Reading the interface of a minibinder against a Rap1a domain protein

The surface covered by the binder is mostly helical, with exposed aromatic and aliphatic side chains among polar and charged ones. It belongs to the target, a Rap1a immunity protein domain-containing protein from Leisingera sp. ANG-M7. The binder has 73 residues in three helices.

Target sequence: MIAAALITACSSAAHANNLTGNDLHRMCNQHEGSDLLNSACAFWVIGAWEGMKWGAASVLFVANEGGSAAQINQDVNLILGTCAPESATWEQQTDVFAKYLADHPETRHDSARSLLLASGREAFPCGGTN

Starting binder sequence: SEEEEIEELKEEIRELKAELEPYIRRFGPEDVDVLAAQRHYFELAMDTDDLEALRLAVQLFEVALEDYKEKSQ

In silico complex, binder last:
Amino acid sequence: MIAAALITACSSAAHANNLTGNDLHRMCNQHEGSDLLNSACAFWVIGAWEGMKWGAASVLFVANEGGSAAQINQDVNLILGTCAPESATWEQQTDVFAKYLADHPETRHDSARSLLLASGREAFPCGGTN
Amino acid sequence: SEEEEIEELKEEIRELKAELEPYIRRFGPEDVDVLAAQRHYFELAMDTDDLEALRLAVQLFEVALEDYKEKSQ
């Protein structure tokens, strides 16, 4: 008999990142009044946005010699390509994502994070035209 | 058994939440949407015996923990 201390943390982390638009559509749009699924949707969306914004901010801290938190947040939005107003709530951004999933069934096989980013870019594009 | 798997999943979720909460308090708003959403979802997850719902909850807490660990680097 072999007594082995197995460390398999990498396997668990790989499964955590496999969420697709189909998974989120089920949580966000097909919850049928379930508080559990609706809460799962909100929990994921908030965390995923924070994760993407922090990733971009980390790159900007390395690239910039200075700058205020406000300047970094503005630059983060430009890097991600989405410029939601500061008054847009997390509930509103969750609703934007849920609508994007409902409106784009042909994309739901793609990564949930990619679709979240796409939803923000569609709803809150960065860039003015005169 | 199904009952044993339910309890194992709930224990795993409790461990993940315990590990995650200090990260949220450090890097997220203390009394606002992130902490509130995590706590609310956790409470609902502990009240279900649905294995698929519990497996999803493990996955979502793992994703959140991974995201916050990247913030701390």

All structures and outcomes here are computed, so every statement about binding is a prediction rather than a measurement. Each mutant carries one or more swaps in the binder and is compared with the reference, the best design so far. We begin with the starting binder as the reference.

The binder's F61, in helix 3, rests against target F43. Is F61H a swap we would regret ordering?

Result: Probably; predicted binding gets much worse. The mutant has no reliable placement on the target. Histidine is smaller and more polar than phenylalanine, and likely makes a poorer partner for the nonpolar ring of target F43.

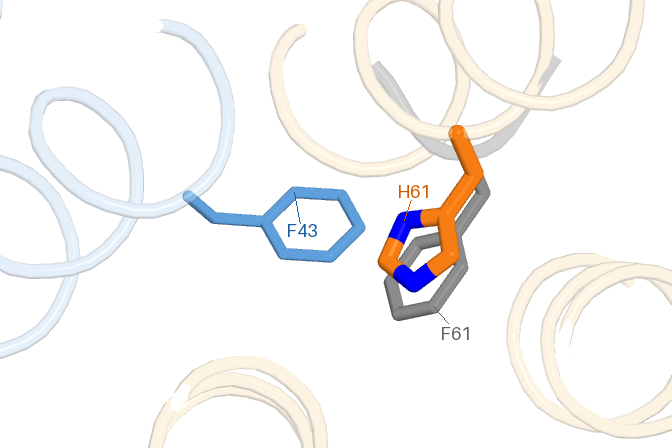
F61H beside target F43, with the old side chain in gray, the new one in orange and the target in blue. Each close-up shows one of several predicted models, with close polar atoms joined by dashes; the discussion ignores those that don't recur across predictions.

In helix 2, the binder's A37 grazes target S39 and I46, while in helix 3 its E62 brushes target S12 and A16. If we make A37L+E62D, do we lose affinity?

Result: Yes, predicted affinity falls sharply, and the complex cannot be modelled with confidence. Leucine may crowd a space suited to alanine, and aspartate favors a helix less than glutamate does, but the two effects cannot be separated.

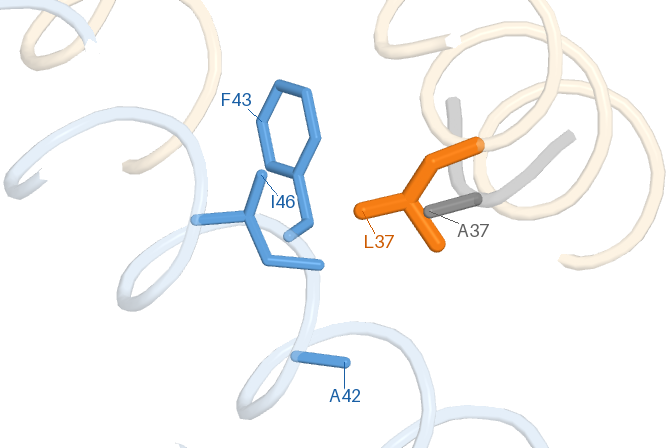
A37L with target A42, F43 and I46.

The binder's Q38, in helix 2, touches target F43, and its Q59, in helix 3, touches target L19. Will the target be bound less tightly after Q38I+Q59F?

Result: Yes, far less tightly in the prediction, with no trustworthy binding position. Nonpolar neighbors do not guarantee that a nonpolar swap will fit. A branched isoleucine or a bulky phenylalanine may not fit where flexible glutamine does, and either could be responsible.

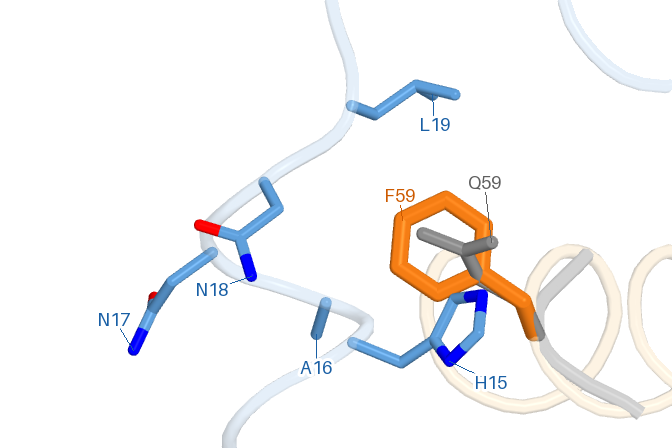
Q59F with target H15, A16, N17, N18 and L19.

The binder's V34, in helix 2, meets target I46, and its E62 makes only glancing contact with target S12 and A16. Would we regret ordering V34F+E62I?

Result: No, it improves predicted binding, and this mutant becomes the reference. F34 keeps target I46 and also reaches target F43 and G47, while I62 finds no consistent partner in this model. A broad ring can lie close over a glycine, which has no side chain in the way. That makes F34 the likelier source of the gain, though neither swap is tested alone.

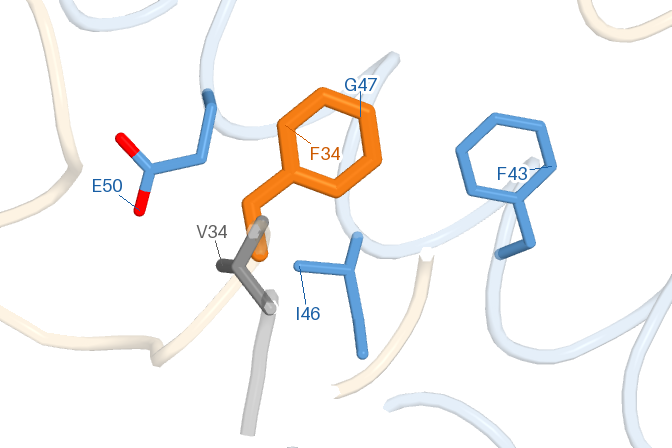
V34F with target F43, I46, G47 and E50.

In helix 3, the binder's D67 forms a salt bridge with target R113. If we make D67K, does affinity drop?

Result: Yes, predicted affinity falls. K67 puts a positive charge near the positive arginine, so attraction presumably turns into repulsion. The binder's L60 also loses touch with target M27, and its K71 with target G51.

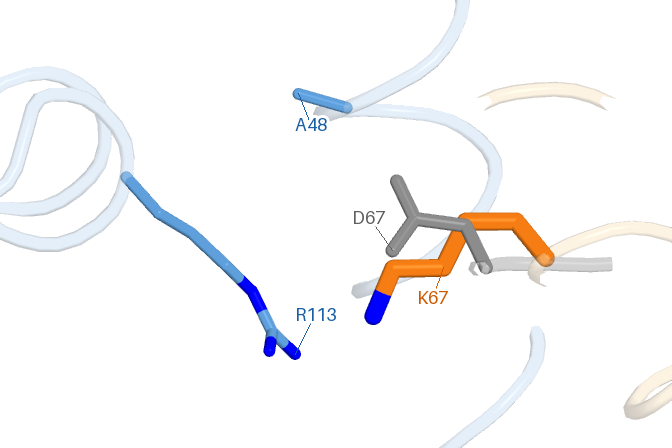
D67K with target A48 and R113.

The binder's F61 still sits against target F43. Will the target be held less tightly after F61Y?

Result: Yes, it is predicted to be held less tightly. Y61 keeps the contact with target F43, and the binder's L60 gains one with target W44, so the contacts do not explain the loss. Taken with the histidine mutant, it suggests that polar atoms on this ring are unwelcome.

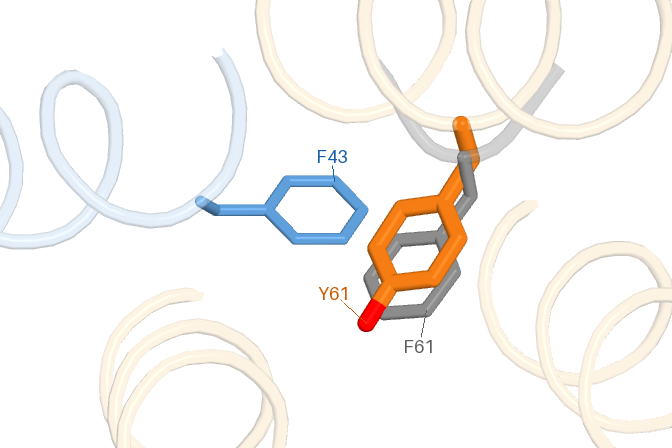
F61Y beside target F43.

The binder's Y41, in helix 2, spreads across target L36, S39, A40 and F43. Is Y41S an order we would regret?

Result: Probably; predicted binding is far worse, and the model no longer places the binder with confidence. Serine keeps a hydroxyl but gives up the ring, likely leaving this stretch of target helix uncovered.

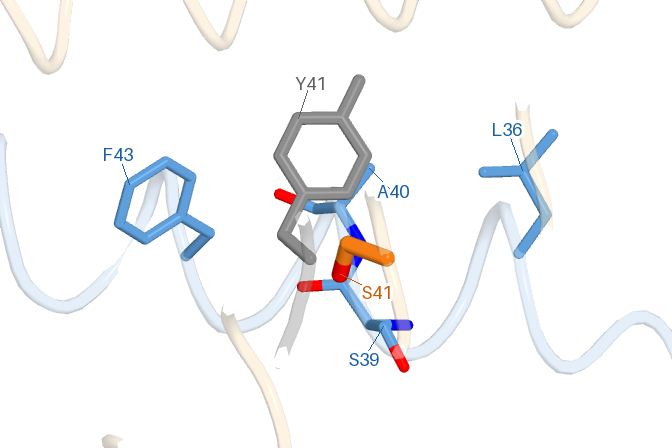
Y41S with target L36, S39, A40 and F43.

One turn further along, the binder's L44 lies against target D35 and L36. If we make L44Y, do we lose affinity?

Result: Yes, computed affinity drops. Y44 keeps both neighbors and adds target S39, and the binder's A64 picks up target F43. These extra contacts do not account for the decline, though a large ring may sit awkwardly here.

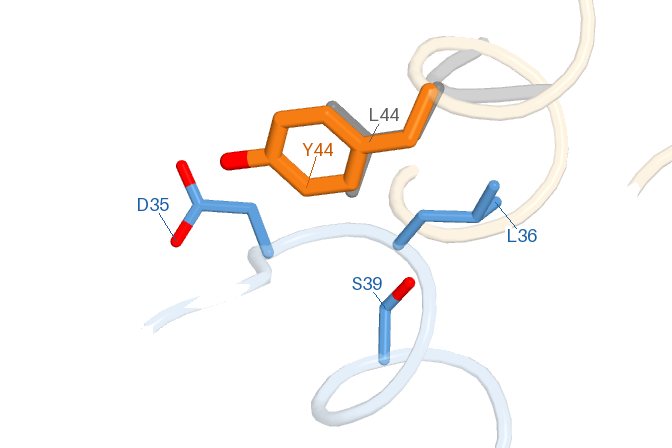
L44Y with target D35, L36 and S39.

The binder's Y41 covers target L36, S39, A40 and F43, while its L44 meets target D35 and L36. Will the target be bound less tightly after Y41T+L44I?

Result: Yes, much less tightly, according to the model. T41 hydrogen-bonds to target S39 and still touches target F43, but gives up target L36 and A40. I44 keeps the leucine's partners. Nearby, the binder's A45 and A53 gain contact with target L36 as its T48 loses it. Given the serine mutant, the missing tyrosine ring is the likelier cause, and hydrogen bonds seem unable to replace it.

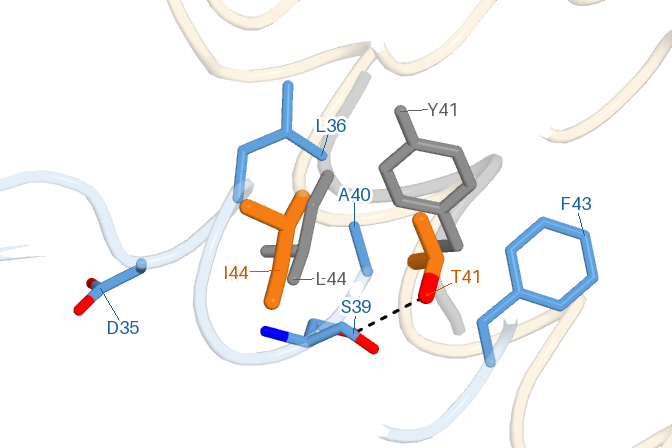
Y41T+L44I with target D35, L36, S39, A40 and F43.

The binder's F61 contacts target F43, and its K71, near the end of helix 3, contacts target G51. Would we regret ordering F61I+K71S?

Result: Probably; predicted binding worsens greatly, and no dependable arrangement of the complex emerges. Isoleucine is nonpolar but lacks a flat ring, while serine has little reach. The sensitivity of position 61 makes it a suspect, but K71S may share the blame.

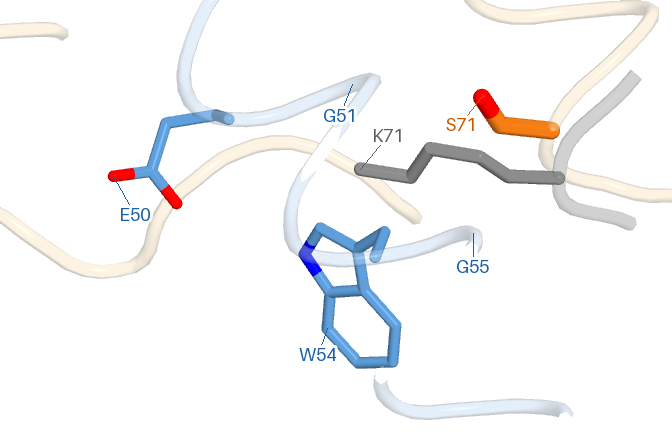
K71S with target E50, G51, W54 and G55.

The binder's K71 touches target G51 in the reference, and in the starting design it also touched target W54 and formed a salt bridge with target E50. If we make K71L, do we lose affinity?

Result: No, we gain predicted affinity, and the mutant becomes the reference. L71 settles against target W54. Leucine probably suits the broad tryptophan ring because it offers nonpolar surface without a charged tip that needs water.

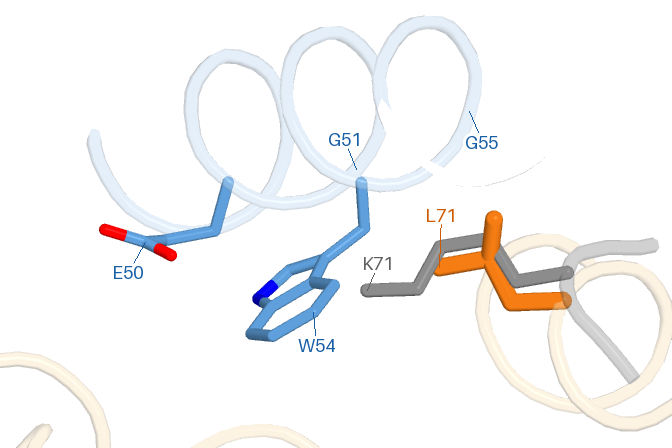
K71L with target E50, G51, W54 and G55.

The binder's A37 lightly brushes target S39, F43 and I46, and its L56, in helix 3, leans on target M27. Will the target be bound less tightly after A37L+L56G?

Result: Yes, far less tightly in the model. L37 presses against target A42, F43 and I46, but G56 has no lasting contact. Interactions also shift around target E50 and W90, with the binder's D31 replacing its D33 beside the tryptophan. Glycine removes the side chain that met the methionine and may loosen the helix. Still, both mutants containing A37L fare poorly, so neither swap can be singled out.

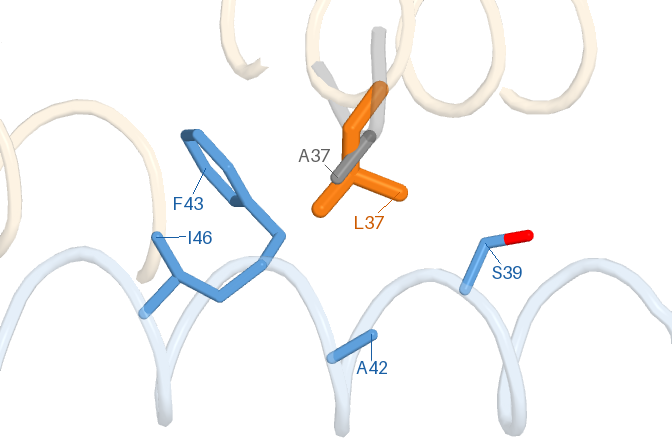
A37L with target S39, A42, F43 and I46.

In the loop between helices 1 and 2, the binder's D31 lies against target E50, another acidic residue. Is D31M something we would regret ordering?

Result: No, predicted binding improves, and this is the new reference. M31 keeps the contact with target E50 without the negative charge, which likely relieves repulsion. The binder's Y68 also gains hydrogen bonds to the backbone of target G47 and G51, although its F27 loses a backbone hydrogen bond to target W54.

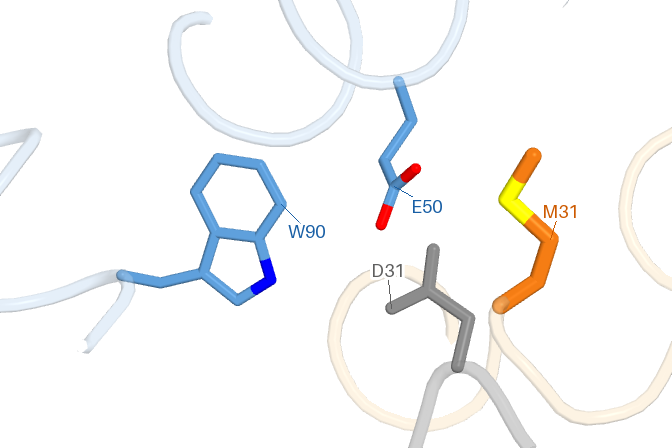
D31M with target E50 and W90.

The binder's F27, in helix 1, rests on target W54, and its F34 covers target F43, I46 and G47. If we make F27V+F34N, does affinity suffer?

Result: Yes, predicted affinity falls steeply. V27 only skims target W54, and N34 retains just target I46. The backbone of target G47 and G51 loses its hydrogen bonds from the binder's Y68. Removing both rings probably strips away too much nonpolar contact, though the share of each is unknown.

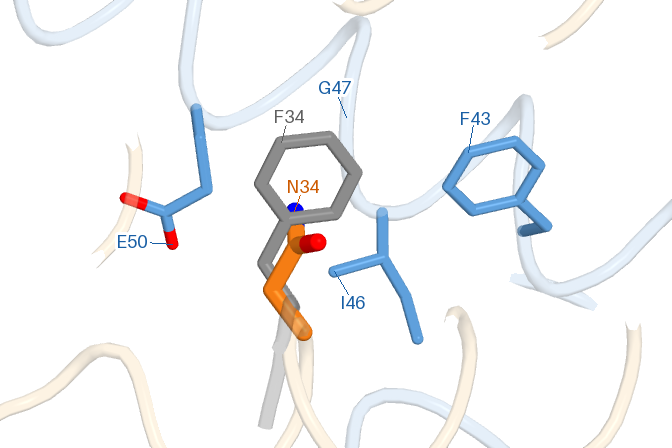
F34N with target F43, I46, G47 and E50.

The binder's L20 reaches from helix 1 to target F43. Will the target be held less tightly after L20R?

Result: Yes, the predicted hold is much weaker. R20 makes no stable contact with the target. The binder's L60 also loses target L19 and M27, and its Y68 loses the hydrogen bond to target G47. A long, charged side chain likely disturbs the nonpolar cluster around target F43, with effects that spread to helix 3.

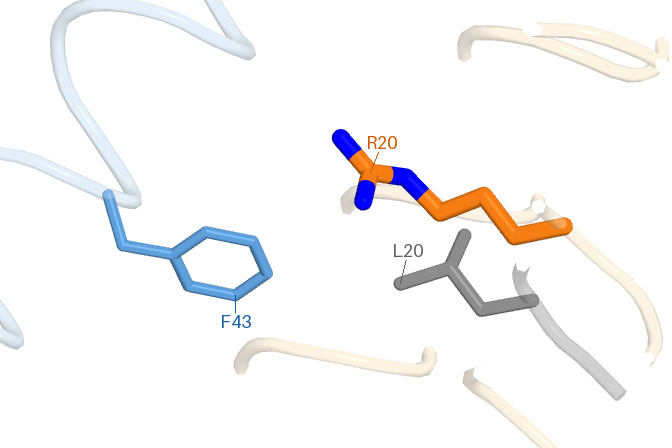
L20R beside target F43.

In the current reference, the binder's L71 touches target G51 and W54. Would we regret ordering L71I?

Result: Not really; predicted binding is about unchanged, and the reference keeps its leucine. I71 meets the same target residues, suggesting that nonpolar bulk matters more here than the exact branching.

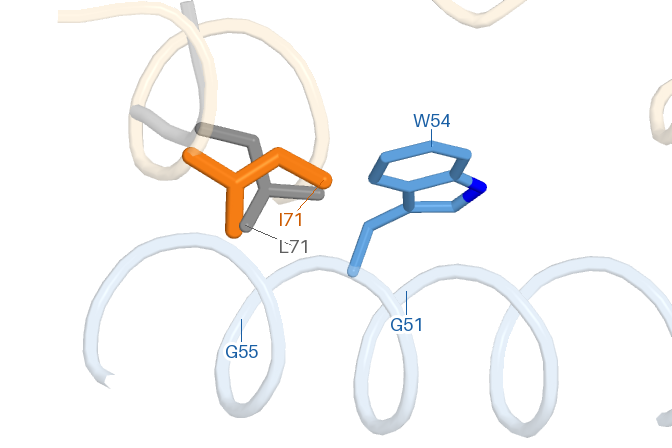
L71I with target G51, W54 and G55.

The binder's L44 sits against target D35 and L36. If we make L44A, do we lose affinity?

Result: No, predicted affinity is roughly kept, and the reference stands. A44 touches only target L36. The binder's H40 gains a hydrogen bond to target D35 and its E30 gains one to target W54, while its Y41 loses a backbone hydrogen bond to target S39. The leucine's bulk appears dispensable, perhaps because other contacts compensate.

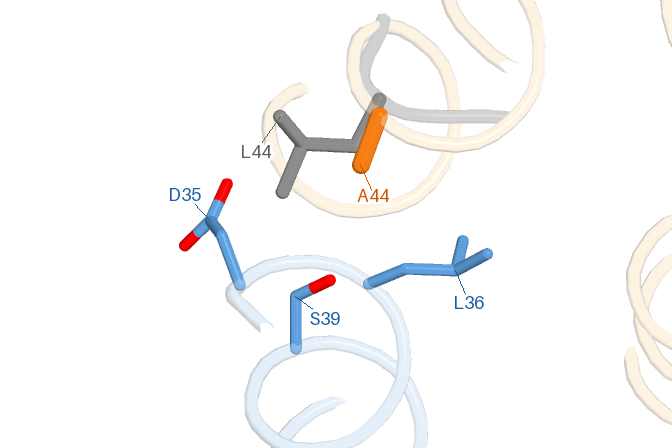
L44A with target D35, L36 and S39.

The best design overall carries D31M+V34F+E62I+K71L and is predicted to bind far better than the starting binder, with a confidently modelled interface.

Final binder sequence: SEEEEIEELKEEIRELKAELEPYIRRFGPEMVDFLAAQRHYFELAMDTDDLEALRLAVQLFIVALEDYKELSQ

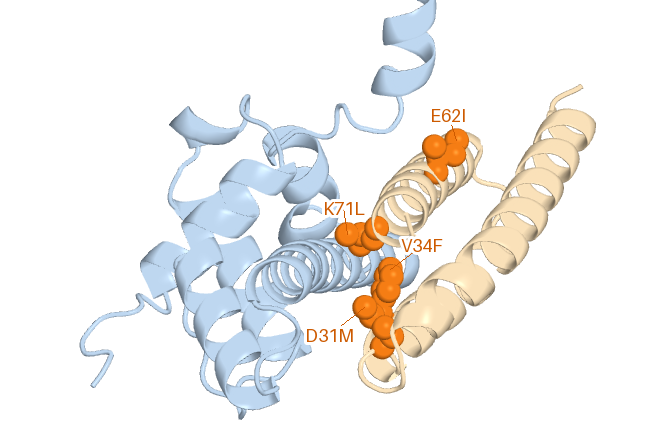
The whole final complex, with the target in pale blue, the binder in pale orange and side chains that differ from the start as orange spheres.

For this target, the predictions favor a close nonpolar fit around its F43. The binder supplies it with leucine at 20, phenylalanine at 61 and tyrosine at 41, whose ring also covers target L36, S39 and A40. Phenylalanine at 34 extends the cover to target I46 and G47, though its evidence comes from paired swaps. In the final model, the binder's L56 and L60 also meet target M27, and its F27 meets target W54.

Further out, the predictions favor leucine or isoleucine at binder position 71 against target W54, an acid at 67 facing target R113, and uncharged methionine at 31 beside target E50. Position 44 accepts leucine or alanine but does worse with tyrosine.

They argue against placing like charges together, putting arginine at 20, adding polarity to the ring at 61, or shrinking 41 to a small polar residue. The binder's A37, Q38, L56 and Q59 change only in paired swaps that fare poorly, so keeping them is the cautious choice.